Client: The site I am looking at has a methionine on a loop, right beside an arginine. It belongs to phosphoribosylglycinamide formyltransferase from Mycobacterium tuberculosis, and I have a 76-residue minibinder designed against it.

Target sequence: MQEPLRVPPSAPARLVVLASGTGSLLRSLLDAAVGDYPARVVAVGVDRECRAAEIAAEASVPVFTVRLADHPSRDAWDVAITAATAAHEPDLVVSAGFMRILGPQFLSRFYGRTLNTHPALLPAFPGTHGVADALAYGVKVTGATVHLVDAGTDTGPILAQQPVPVLDGDDEETLHERIKVTERRLLVAAVAALATHGVTVVGRTATMGRKVTIG

Starting binder: MKKTLVELLQELIDKIKEVDESLPKEEYERLYEKIGEEIVDENQDELSELELFHLVHEIDEIIKFQVIKRAEKAQQ

How do they fit together?

Consultant: Every structure and outcome here is computed, and none comes from a laboratory measurement. Your methionine is the target's Met99, which lies against Leu52, Phe53 and Val56 of binder helix 3. That helix also reaches the target's Thr128 and His129 loop and the helix carrying Glu172. Binder helix 2 turns acidic side chains toward the target's Arg48, Arg67, Arg74 and Arg100. Each mutant is compared with the reference, meaning the best design so far.

Client: What does E33K do?

Consultant: It is expected to be a much weaker binder. Glu33, on binder helix 2, rests against the target's Leu68 and forms a salt bridge with Arg74. With lysine, the binder cannot be placed reliably, so there are no new contacts to interpret. Repulsion from this arginine-rich surface is a plausible cause.

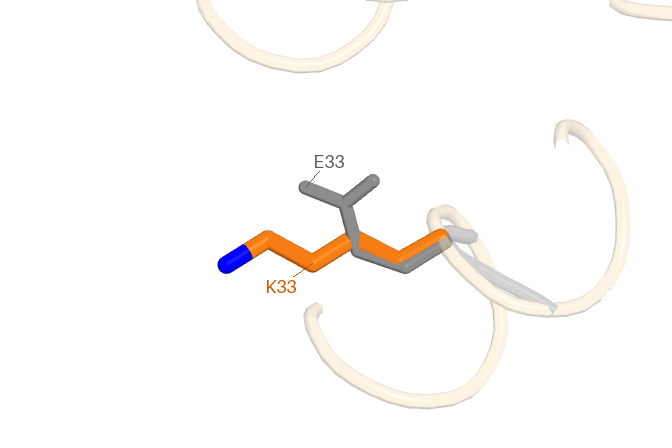
Close-up of E33K with the old binder overlaid on the new pose, the old side chain gray, the new one orange and target residues, wherever drawn, blue. In every panel, a dashed line is a polar contact in that particular model; the text follows the consensus of the predictions, so the two can differ.

Client: And H54R, on helix 3?

Consultant: This mutant is expected to be a stronger binder, and it becomes the reference. Histidine hydrogen-bonds to the backbone of the target's Thr128 and leans on His129. Arginine keeps both contacts, lies against Thr128 and adds a salt bridge to the target's Glu172. Its reach and charge probably let it engage the loop and the neighboring helix together.

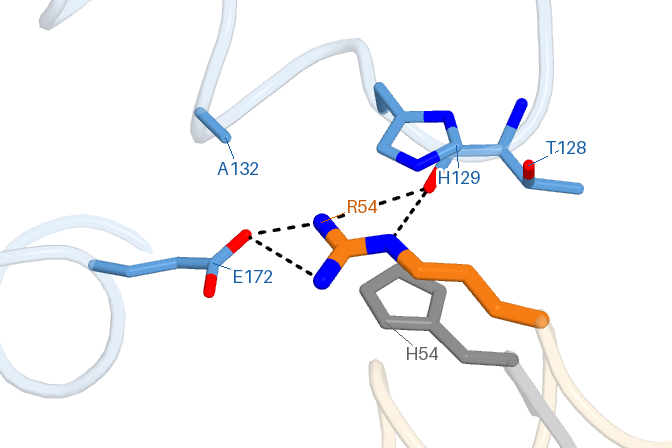
H54R with target residues Thr128, His129, Ala132 and Glu172.

Client: What about reversing that charge with R54E?

Consultant: A much weaker binder is expected, so Arg54 stays. Glutamate still touches the target's His129, but it loses the bond to Thr128 and puts a negative charge near Glu172. An attraction has likely become a repulsion.

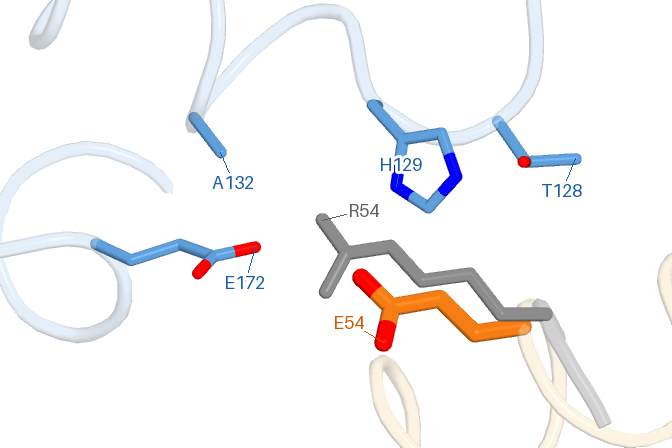
R54E with target residues Thr128, His129, Ala132 and Glu172.

Client: How does E37T fare?

Consultant: It is expected to be a weaker binder and is dropped. Glu37, on binder helix 2, pairs with the target's Arg67, whereas the short, neutral threonine only rests on Ala69. The salt bridge from binder Asp41 to target Arg48 also disappears. This basic patch seems to favor an acid here.

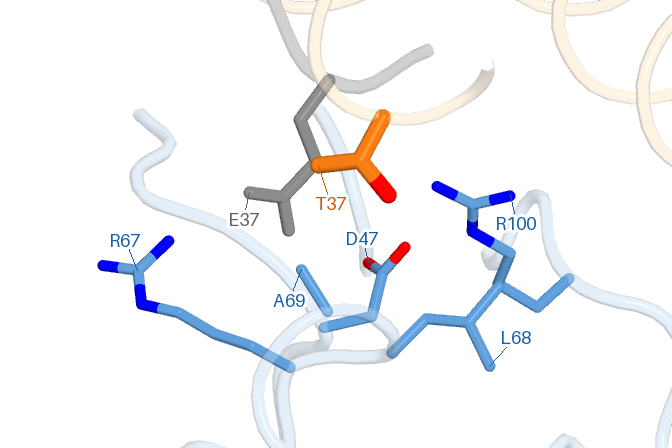
E37T among the target's Asp47, Arg67, Leu68, Ala69 and Arg100.

Client: What happens with L50K?

Consultant: The expectation is a weaker binder, so leucine stays. From helix 3, Leu50 nestles against the target's Val131, Glu172 and His176. Lysine forms salt bridges with Glu172 and Glu173 but leaves Val131 and His176, and binder Glu49 loses its pairing with target Lys180. The new charge pairs apparently do not repay those losses.

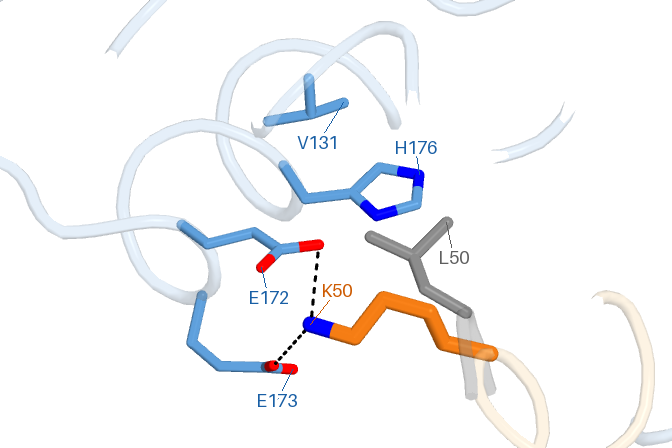
L50K beside the target's Val131, Glu172, Glu173 and His176.

Client: And E29T?

Consultant: Predicted binding is about the same, and the reference stands. Glu29, on binder helix 2, touches the target's Ser73 and hydrogen-bonds to the backbone of Arg74, while threonine only grazes Pro72. Either those contacts matter little, or new packing by binder Arg30 and Val40 makes up for them.

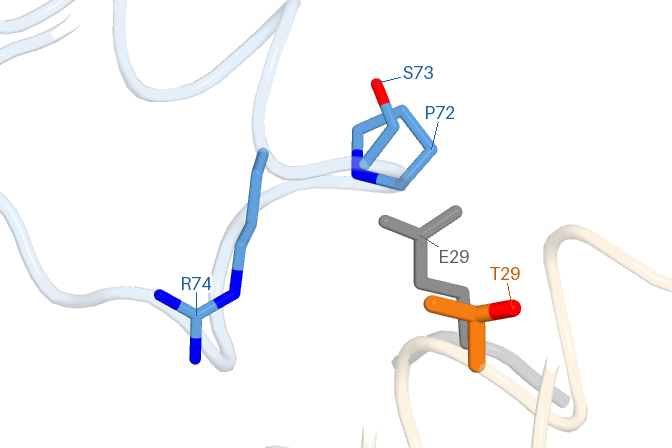
E29T with target residues Pro72, Ser73 and Arg74.

Client: What does F53E do, next to the methionine?

Consultant: It is expected to be a comparable binder, and Phe53 is retained. In the reference, the ring lies across the target's Gly97, Phe98 and Met99. Glutamate still meets Met99 and also touches Thr128, which suggests that an aromatic ring is not essential here.

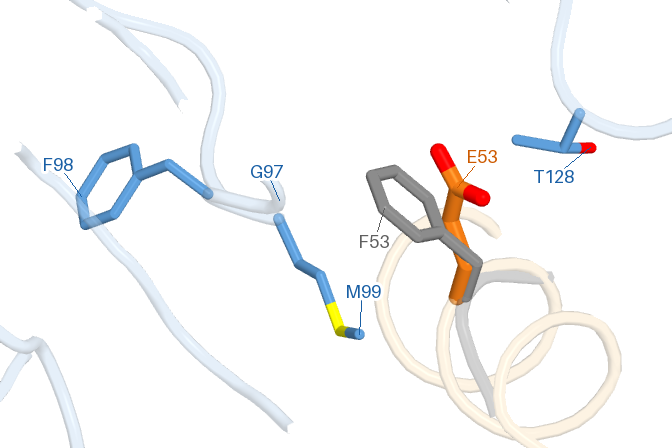
F53E with target residues Gly97, Phe98, Met99 and Thr128.

Client: How about L50R?

Consultant: No real change in binding is expected, so it is not adopted. Like lysine, arginine bridges to the target's Glu172 and Glu173, gives up Val131 and costs the binder its Lys180 pairing. Unlike lysine, it preserves leucine's contact with target His176 and adds a hydrogen bond to it. That may be what separates the two basic residues.

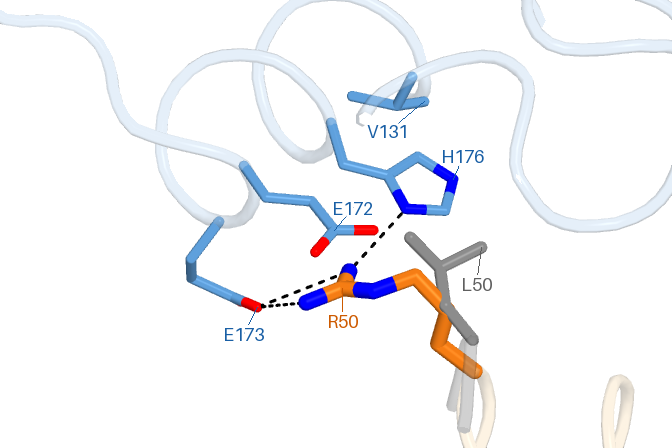
L50R beside the target's Val131, Glu172, Glu173 and His176.

Client: What about E33N?

Consultant: This mutant is expected to be a much stronger binder, and the reference now carries E33N/H54R. Asparagine keeps glutamate's packing against the target's Leu68 and Ala69 but drops the Arg74 salt bridge. Nearby, binder Glu37 gains a hydrogen bond to the Leu68 backbone, contact with Ala69 and a salt bridge to target Arg100. A smaller, neutral residue may let helix 2 settle more favorably. It also suggests that lysine's problem is its charge or length, since the bridge itself is dispensable.

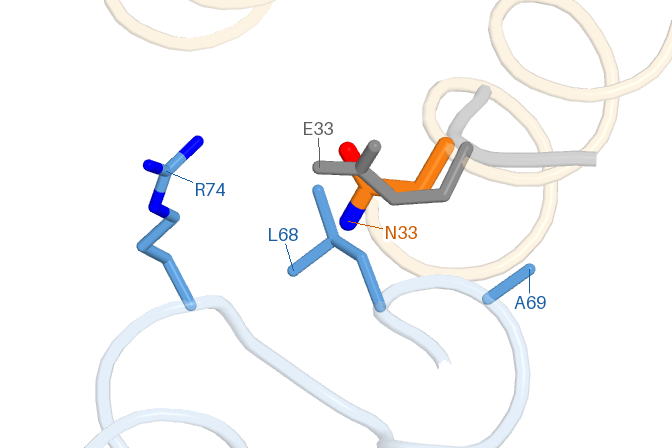
E33N with target residues Leu68, Ala69 and Arg74.

Client: And V56I?

Consultant: It is expected to be a slightly stronger binder, and the mutation joins the reference. Both side chains sit against the target's Met99 and Arg100, and isoleucine's extra carbon may fill that space a little better. Binder Glu37 and Val40 also pick up contacts with target Arg48 while other contacts lapse, so the source of this small gain is uncertain.

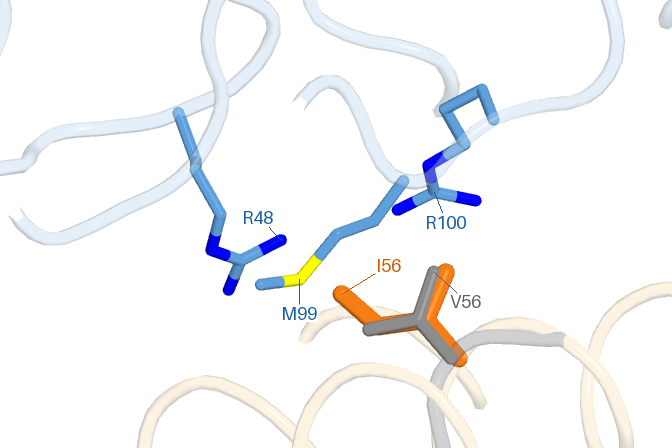
V56I with target residues Arg48, Met99 and Arg100.

Client: What comes of E49D?

Consultant: An equally good binder is expected, near enough, and Glu49 stays. On helix 3, glutamate pairs with the target's Lys180. The shorter aspartate instead hydrogen-bonds to the target's Thr22 and touches Met99, which looks like an even trade.

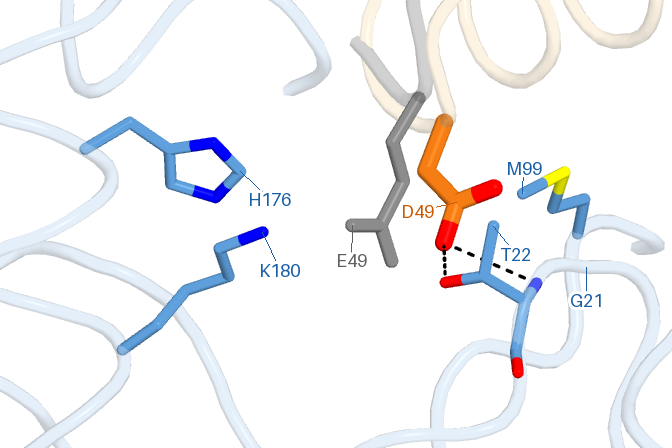
E49D among the target's Gly21, Thr22, Met99, His176 and Lys180.

Client: How does R54Y compare?

Consultant: It is expected to be a weaker binder and is set aside. Tyrosine still lies on the target's Thr128 and His129, and it hydrogen-bonds to Glu172. However, it lacks the salt bridge and the hydrogen bonds that arginine now makes to both loop residues. A neutral hydroxyl seems only a partial substitute.

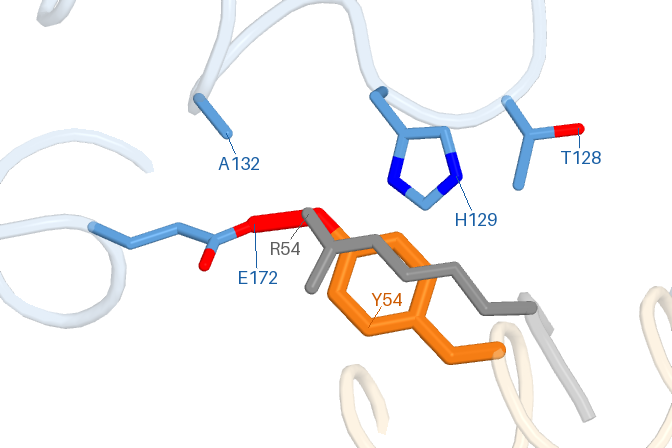
R54Y with target residues Thr128, His129, Ala132 and Glu172.

Client: And L50N?

Consultant: Predicted binding holds about level, leaving the reference as it is. Asparagine replaces leucine's packing with hydrogen bonds to the target's Glu172 and His176. This fits the idea that contact with His176 matters more here than hydrophobicity.

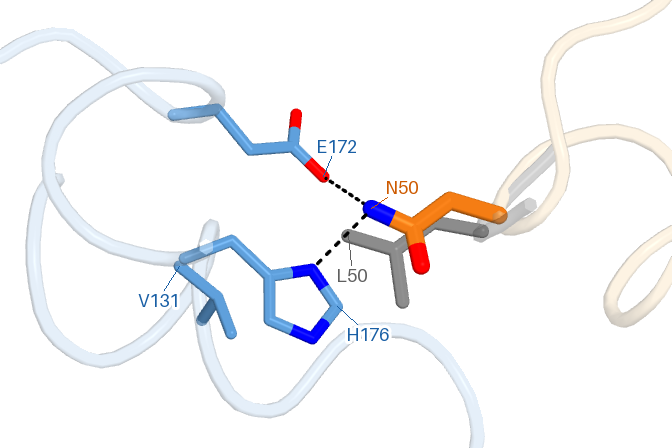
L50N beside the target's Val131, Glu172 and His176.

Client: What does R54M do?

Consultant: A much weaker binder is expected, and arginine remains. Methionine covers the target's Thr128 and His129 but makes neither the hydrogen bonds to them nor the salt bridge to Glu172. Since the packing survives, arginine's value probably lies in its polar interactions.

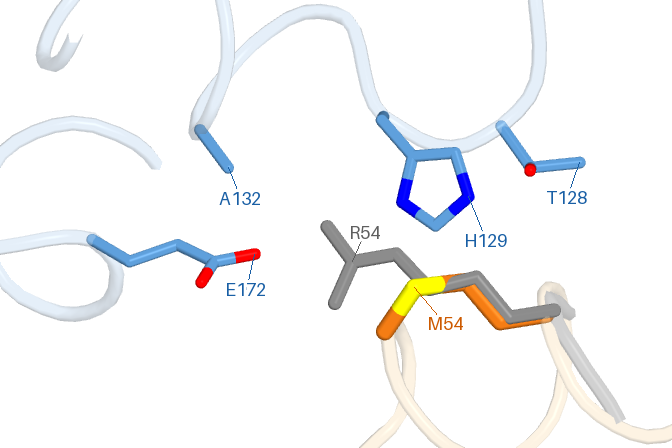
R54M with target residues Thr128, His129, Ala132 and Glu172.

Client: How about K34I?

Consultant: It is expected to be a weaker binder and is not kept. Lys34, on binder helix 2, only brushes the target's Ala69, and isoleucine sits against it more fully. Meanwhile, binder Glu37 loses its salt bridge to target Arg67, and binder Asp60 no longer packs against target Arg100. The local gain may unsettle more useful contacts.

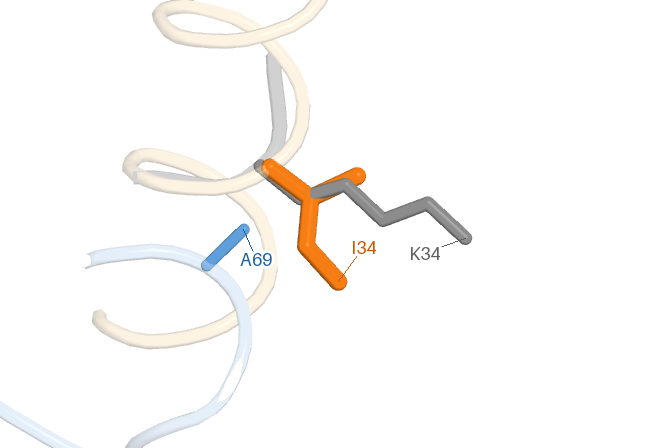
K34I beside the target's Ala69.

Client: Which design comes out best overall?

Consultant: The one carrying E33N/H54R/V56I. It is expected to be a much stronger binder than the starting design, and its interface is modelled with confidence.

Final binder: MKKTLVELLQELIDKIKEVDESLPKEEYERLYNKIGEEIVDENQDELSELELFRLIHEIDEIIKFQVIKRAEKAQQ

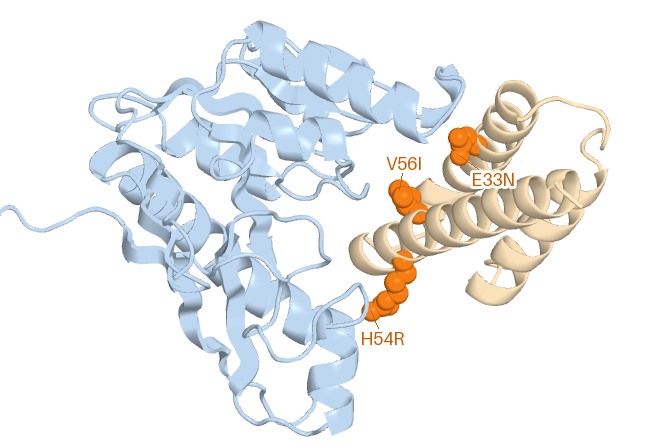
The whole final complex, with the target pale blue, the binder pale orange and the E33N/H54R/V56I side chains as orange spheres.

Client: So what does this target want from a binder?

Consultant: The predictions favor acids facing the target's arginines, with binder Glu37 and Asp41 at Arg48 and Arg67, and binder Asp60 at Arg74 and Arg100. Of these acids, only Glu37 is tested by a mutation. At binder position 33, they prefer a small, neutral asparagine. On helix 3, they favor arginine at 54, bonding to the target's Thr128, His129 and Glu172, and hydrophobic cover for Met99, with isoleucine slightly ahead of valine at 56.

Binder position 50 accepts leucine, arginine or asparagine, all of which reach the target's His176, and positions 29, 49 and 53 each tolerate the one alternative tried. The predictions argue against lysine at 33 or 50, isoleucine at 34, threonine at 37, and tyrosine or, especially, glutamate or methionine at 54.